Client: The target is a DsrH/TusB family sulfur metabolism protein from Methylicorpusculum: MLHLVFESSPEPIVLERIDKGDDVVFIGMSVQRLISQAFKEKIRGLSKEIKWYALQDALLIHGIQPSEFPDNIEVIGYLDLIRLTTVNEVIHSWS

The starting antibody Fv, numbered sequentially along each chain, is: VH: QVQLVQSGAEVRKPGASVKVSCKASGDTSTDYLISWVRQAPGQGLEWMGSIDPVYGGAAYAQKFQGRVTITADESTSTAYMELSSLRSEDTAIYYCARQVIMEHPFPSWGKGTLVTVSS VL: DIQMTQSPSTLSASIGDRVTITCRASEGIKKKVAWYQQKPGKAPKLLIYKASTLESGAPSRFSGSGSGTDFTLTISSLQPDDFATYYCQQTLTEFLTFGGGTKLEIK

In silico complex, binder last:
């Protein structure tokens, strides 16, 4: 399953519904959560089979540097994002 | 194992356009982007842009925005790079390469196409 | 754009030497660096990705290290086949940039 996370307010609920093998992409304002210590601690307790991504353009808009968030969160571009949407049969958007 | 077969050398005058092809054979996996990288004589490597050969989306380096067009024909496993308004500074070897999606390195390269721009 | 500054631009070394080439990113890129070898008249060949992962088929005398902004490529014992130009590349974003290259010459 692919989780597209646009807003920061639904993030606690998103983290409770992620399962092994899911892909999670932080796209919009939600990238601001990546620098939170609470978020960093929460994802450390989750399965290592979850794949975490942040969209480059969202990081740039919000002034977030890759050094400010955990190394297991990969930076991706639009072409990468399109491919994630095509290889996942189920996509859930969180606004 | 993949082979990237590029079209032959081209000679053009300033102001013309050139279109270089890159055909993938052997391994036709769709898990790669096709990227174009040029190298002027005695110079380093310069990324020009990339295309998704399945979905057709392209990204371009700022320097080449407005002069370069990258396209793909999935039915022939061929990508194309067209560079317009050629100048003498565009004389270079133009490589195509497969780019790994998400990780972005180039594990496979074509042999290059020499484009010479001379008056 | 993320600039990659590579040094030295030219390096002379003897067979058997330990060789180190460096690359500095203009901003933190974690471990998102690739290294390429290019011989005259040939296309570049991928050696290292993710800063330290050796590409399949690359000789084990090649190693990479670094994180953040500072990265190195090391050849533990230089062989005749290793005289070439080496490029680093940032792989953090899809807007890719290369270092200026290091030409490794026989002393």

Consultant: Every structure here, and every verdict on binding, is computed rather than measured.

Client: Is heavy-chain Asp52Tyr predicted to improve on the starting design?

Consultant: No, they are roughly equal. In CDR-H2, Asp52 forms a salt bridge with target Arg83. Tyrosine instead packs against target Ile82 and Arg83 and hydrogen-bonds to Thr86. Heavy-chain Asp31 takes over the salt bridge, which may compensate. The starting design remains the current lead.

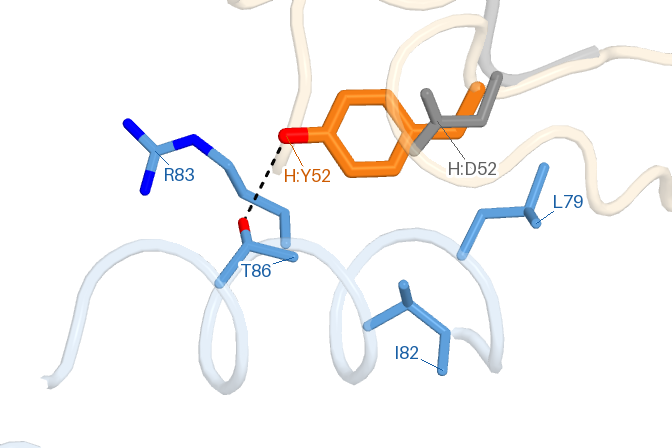
Heavy-chain Asp52Tyr near target Ile82, Arg83 and Thr86, with the old side chain gray, the new one orange and target residues blue. Throughout, dashed lines are the polar contacts of just the one model drawn; a bond that most other predictions lack is treated as absent in the text.

Client: Does heavy-chain Ala58Trp/Ile101Asp affect binding?

Consultant: Yes, it is predicted to weaken it greatly, leaving no reliable pose. Ala58 only grazes target Leu79, while Ile101 in CDR-H3 rests against target Asp80 and Arg83. Aspartate might be repelled by Asp80, or tryptophan might not fit.

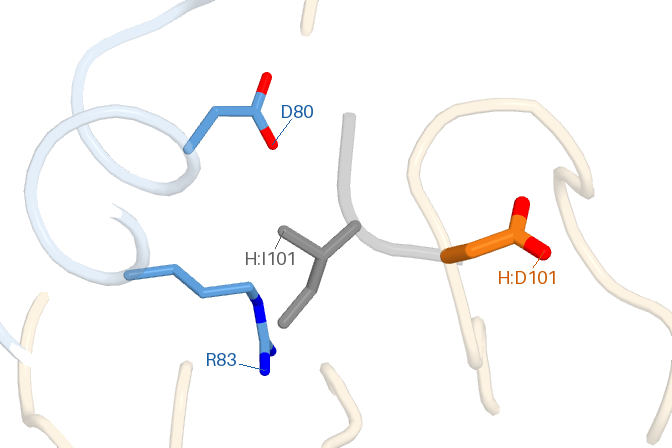
Heavy-chain Ile101Asp with target Asp80 and Arg83.

Client: Does heavy-chain Asp52Asn/Pro53Val with light-chain Leu92Gln make the binder stick better?

Consultant: No, predicted binding is far worse, and the pose is uncertain. The edits remove the charge paired with target Arg83, replace a proline that may shape CDR-H2, and put a polar group against target Pro66 and Val75. Any could contribute.

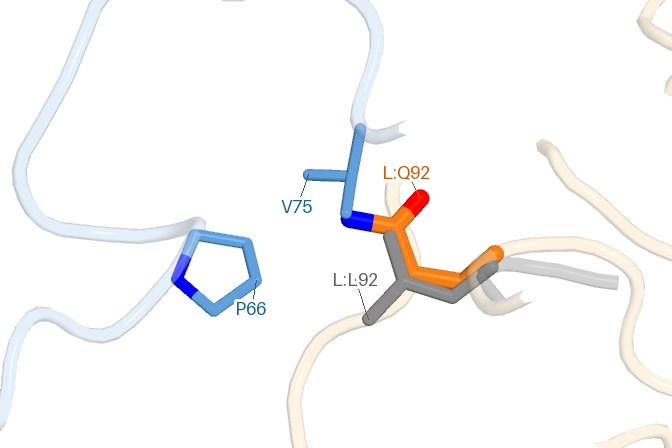
Light-chain Leu92Gln with target Pro66 and Val75.

Client: Say what heavy-chain Met102Tyr with light-chain Lys30Val does to the interaction.

Consultant: Nothing notable; the modelled interaction holds. Tyr102 keeps methionine's contacts with target Asp80 and Leu84 and adds Tyr53. In CDR-L1, valine retains packing against target Pro66 but loses lysine's backbone hydrogen bonds and salt bridge to Asp71. A gain may be offsetting a loss.

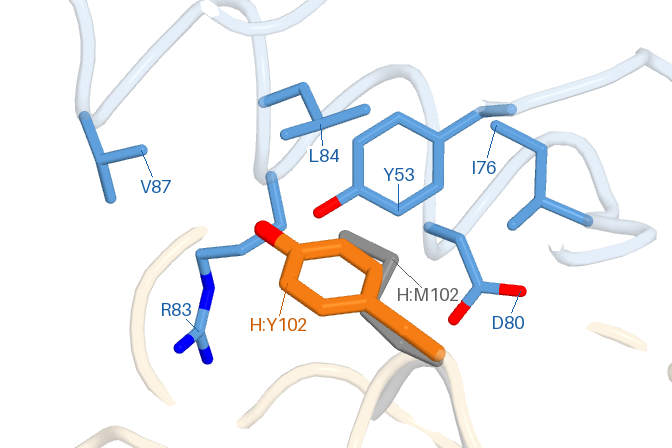
Heavy-chain Met102Tyr with target Tyr53, Asp80 and Leu84.

Client: Is heavy-chain Gly57Thr/Met102Asn with light-chain Leu92Arg an improvement?

Consultant: No, it is a large predicted step backward, with no dependable pose. Gly57 only skims target Leu79, but Met102 covers target Leu84, and Leu92 covers target Pro66 and Val75. Polar replacements probably suit those greasy patches poorly.

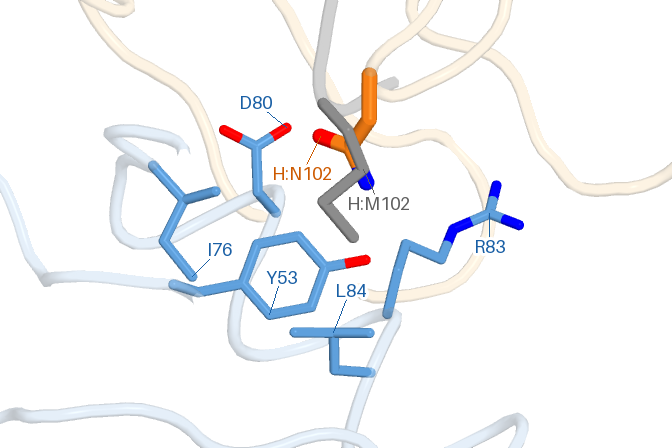
Heavy-chain Met102Asn, laid onto the earlier design's pose, near target Asp80 and Leu84.

Client: Does heavy-chain His104Arg do anything to binding?

Consultant: Yes, it strengthens predicted binding. Histidine in CDR-H3 hydrogen-bonds to target Asp80. Arginine makes a salt bridge there and also hydrogen-bonds to the backbone of target Val75, so its long, charged side chain seems to serve both partners. This mutant becomes the current lead.

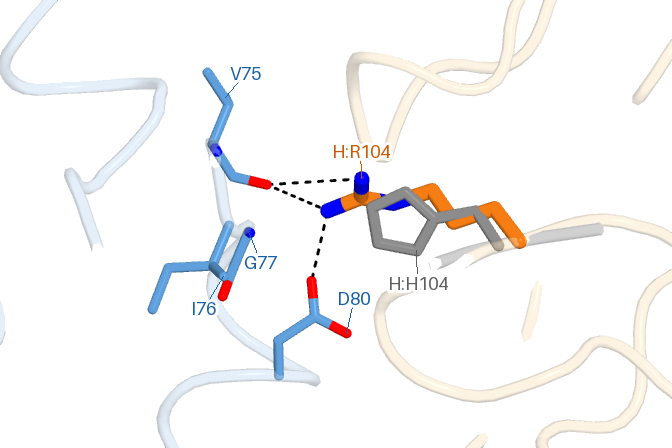
Heavy-chain His104Arg with target Val75 and Asp80.

Client: Does light-chain Thr93His make it stick better?

Consultant: No, predicted binding stays about where it was. Histidine in CDR-L3 packs against target Gln56, which threonine only brushes in the current lead, but light-chain Lys30 loses its packing against target Asp71.

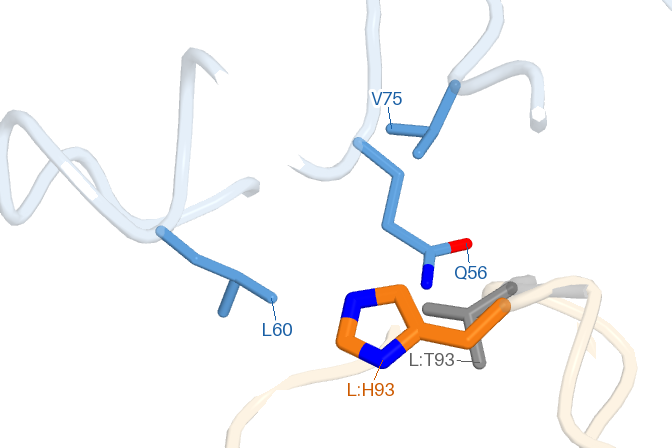
Light-chain Thr93His with target Gln56, Leu60 and Val75.

Client: What does heavy-chain Tyr55Asn with light-chain Lys30Arg do?

Consultant: It tightens the modelled interaction. Asn55 trades tyrosine's packing on target Arg83 and Thr86 for packing on Ile82 and a hydrogen bond to Thr86. Arg30 keeps the salt bridge to target Asp71 and the bonds to the Pro70 and Ile73 backbones, adding one to Pro66. Arginine's branched tip plausibly suits these backbone carbonyls, though either edit could explain the gain. Both join the current lead.

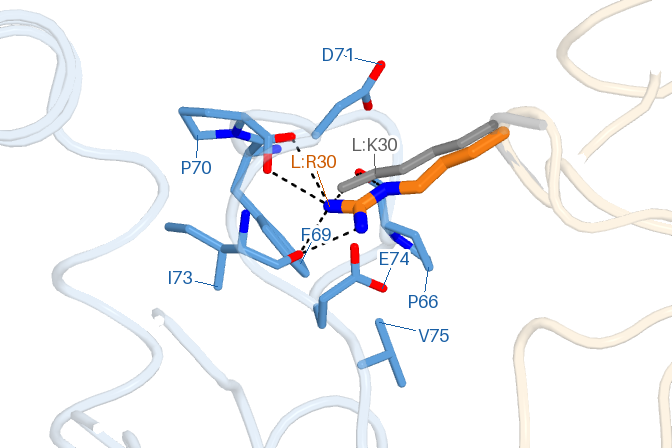
Light-chain Lys30Arg with target Pro66, Pro70, Asp71 and Ile73.

Client: Does heavy-chain Ala59Gly with light-chain Gly28Ser improve on the current lead?

Consultant: No, they are predicted to be about equal. Glycine gives up most of alanine's contact with target Leu79, and Ser28 merely skirts target Pro66 and Ser67. Both positions appear peripheral.

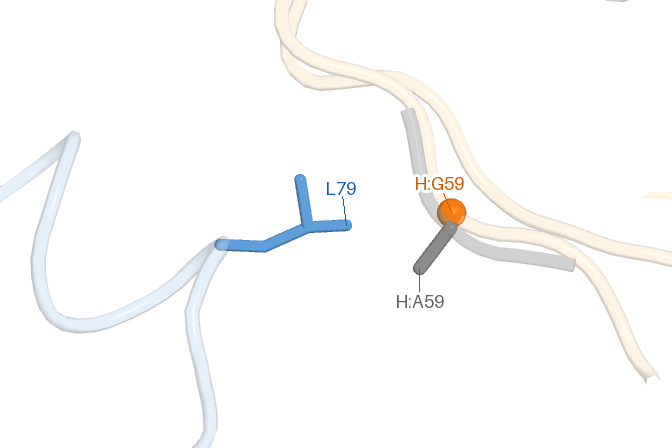
Heavy-chain Ala59Gly with target Leu79.

Client: Does heavy-chain Met102Phe with light-chain Thr93His/Phe95Trp change binding?

Consultant: Yes, it is predicted to strengthen it. Phe102 keeps the contacts with target Asp80 and Leu84 but loses Tyr53. In CDR-L3, His93 extends from target Gln56 to Leu60, and Trp95 packs against Asp57 and Leu60 where phenylalanine met Gln56. Covering hydrophobic Leu60 may help, although Thr93His alone was neutral earlier. All three enter the current lead.

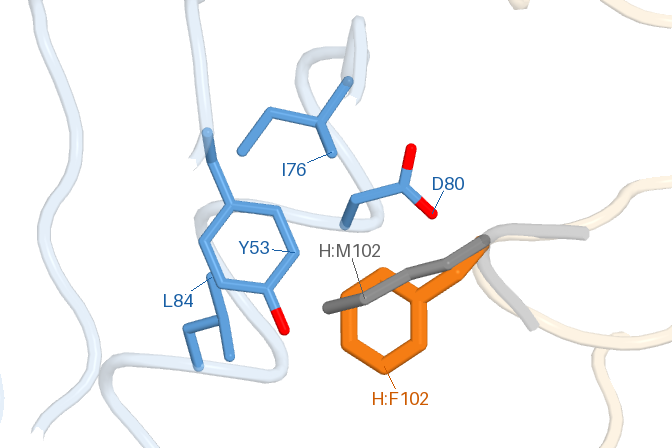
Heavy-chain Met102Phe with target Tyr53, Asp80 and Leu84.

Client: Does heavy-chain Leu33Ile/Gly57Val make it stick better?

Consultant: No, computed binding hardly moves. Valine adds packing against target Tyr78, Leu79 and Ile82, while isoleucine in CDR-H1 loosens leucine's contact with Leu79. The effects may cancel.

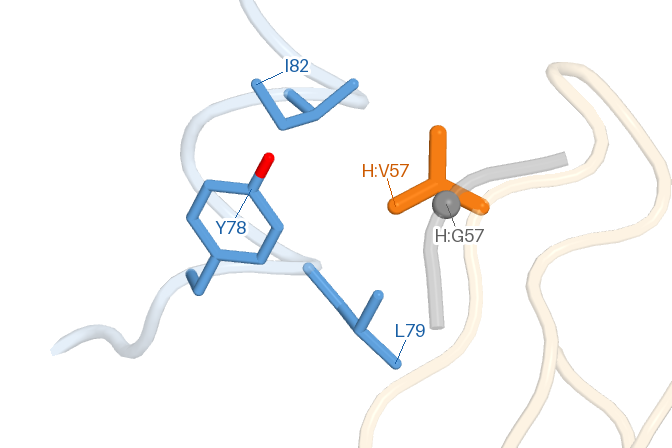
Heavy-chain Gly57Val with target Tyr78, Leu79 and Ile82.

Client: Say what heavy-chain Thr30Lys/Asp52Asn/Arg104Lys does.

Consultant: It loosens the predicted interaction greatly. Target Arg83 loses its backbone hydrogen bond with Thr30 and its salt bridge with Asp52, and this time heavy-chain Asp31 stepping in is apparently insufficient. Lys104 still pairs with target Asp80 but misses the Val75 backbone.

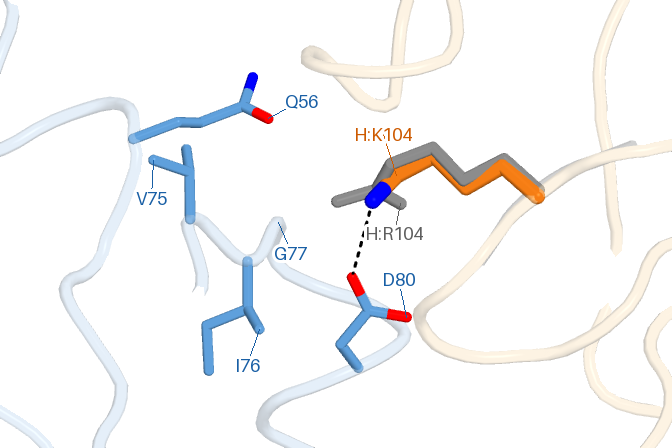
Heavy-chain Arg104Lys with target Val75 and Asp80.

Client: Is heavy-chain Thr30Asp/Ser50Arg with light-chain Arg30Gly an improvement?

Consultant: No, it is predicted to be far worse. Glycine forfeits arginine's bonds to the target's Pro66–Ile73 stretch, and Asp30 loses threonine's hold on target Arg83. Arg50 packs against target Leu79, but heavy-chain Leu33 loses that contact. Since valine at light-chain 30 was tolerated in another combination, the lost arginine may be only part of the cause.

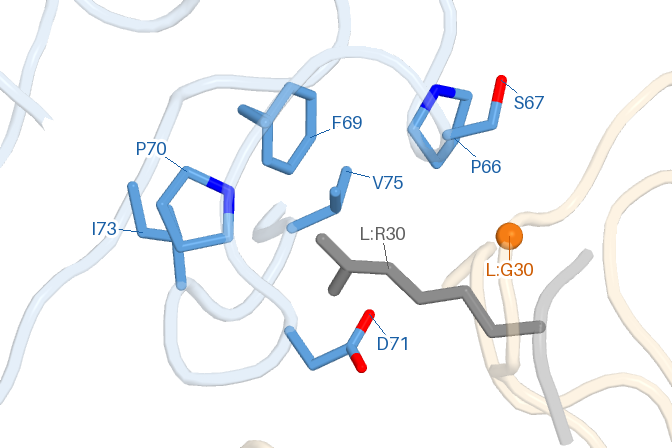
Light-chain Arg30Gly with target Pro66, Pro70, Asp71 and Ile73.

Client: Does heavy-chain Ile101Trp/Arg104Lys with light-chain Trp95Leu affect binding?

Consultant: Yes, it weakens predicted binding. Trp101 reaches beyond target Arg83 to Leu84 and Val87, but Lys104 again misses the target's Val75 backbone, and Leu95 lets go of Asp57 and Leu60. Heavy-chain Phe102 also loses its backbone bond with target Asp80. The losses seem to outweigh the extra packing.

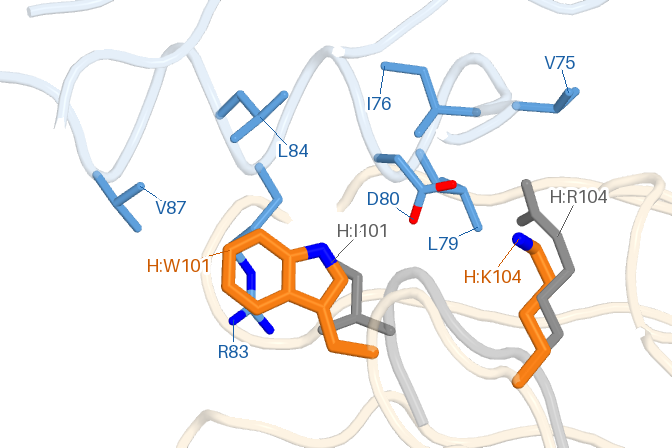
Heavy-chain Ile101Trp/Arg104Lys with target Val75, Asp80, Arg83, Leu84 and Val87.

Client: Does heavy-chain Val54Ala make it stick better?

Consultant: No, predicted binding is much the same. Alanine gives up most of valine's packing against target Arg83, and heavy-chain Asn55 loses its bond to target Thr86, at little apparent cost.

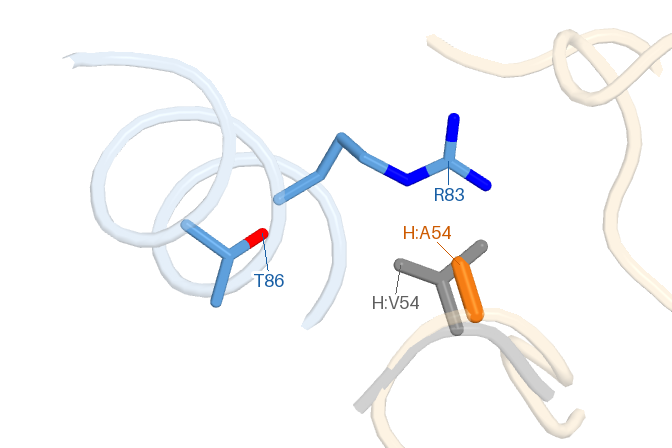
Heavy-chain Val54Ala with target Arg83 and Thr86.

Client: And what does heavy-chain Val54Gly do?

Consultant: Nothing notable in the prediction. Glycine has no lasting target contact, and the bond to target Thr86 goes again, suggesting that neither it nor the valine is essential.

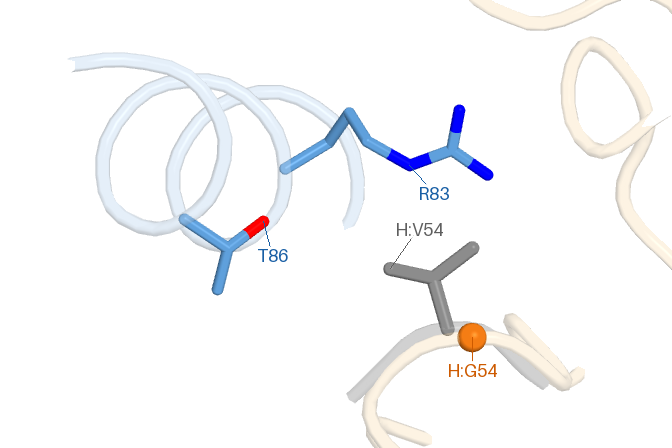
Heavy-chain Val54Gly with target Arg83 and Thr86.

Client: Is light-chain Leu92Tyr an improvement on the current lead?

Consultant: No, it is a predicted step backward. Tyrosine packs against target Pro66 and Val75 as leucine does, but heavy-chain Arg104 loses its bond to the Val75 backbone, and heavy-chain Leu33 slips off target Leu79. The larger ring may nudge the interface out of place.

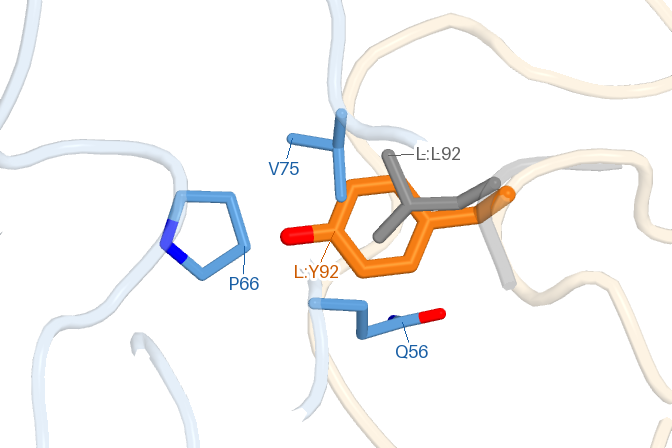
Light-chain Leu92Tyr with target Gln56, Pro66 and Val75.

Client: Which design is best overall?

Consultant: The one carrying heavy-chain Tyr55Asn/Met102Phe/His104Arg and light-chain Lys30Arg/Thr93His/Phe95Trp. It has a confidently modelled interface and is predicted to bind far better than the start.

Its sequence is: VH: QVQLVQSGAEVRKPGASVKVSCKASGDTSTDYLISWVRQAPGQGLEWMGSIDPVNGGAAYAQKFQGRVTITADESTSTAYMELSSLRSEDTAIYYCARQVIFERPFPSWGKGTLVTVSS VL: DIQMTQSPSTLSASIGDRVTITCRASEGIRKKVAWYQQKPGKAPKLLIYKASTLESGAPSRFSGSGSGTDFTLTISSLQPDDFATYYCQQTLHEWLTFGGGTKLEIK

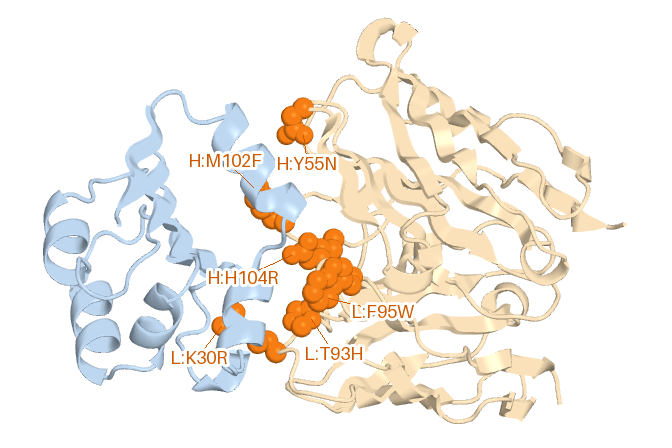
The whole final complex, with the target pale blue, the binder pale orange and side chains that differ from the start as orange spheres.

Client: What does this target want from a binder?

Consultant: The predictions favor charged groups that also reach its backbone. Arginine at heavy-chain 104, the only edit that helps in isolation, links target Asp80 and Val75, and arginine at light-chain 30 engages target Asp71 and the surrounding loop. Target Arg83 is met by heavy-chain Thr30 and Asp52, though tyrosine also serves at 52.

They also favor hydrophobic cover: methionine or an aromatic ring at heavy-chain 102 over target Leu84, leucine at light-chain 92 over target Pro66 and Val75, and light-chain His93 and Trp95 over target Leu60. Heavy-chain 54 tolerates smaller residues.

They disfavor tyrosine at light-chain 92. Less certainly, because these edits come only in combinations, they argue against polar residues at that position, asparagine at heavy-chain 52 or 102, aspartate at heavy-chain 101, charged residues at heavy-chain 30 and lysine at heavy-chain 104.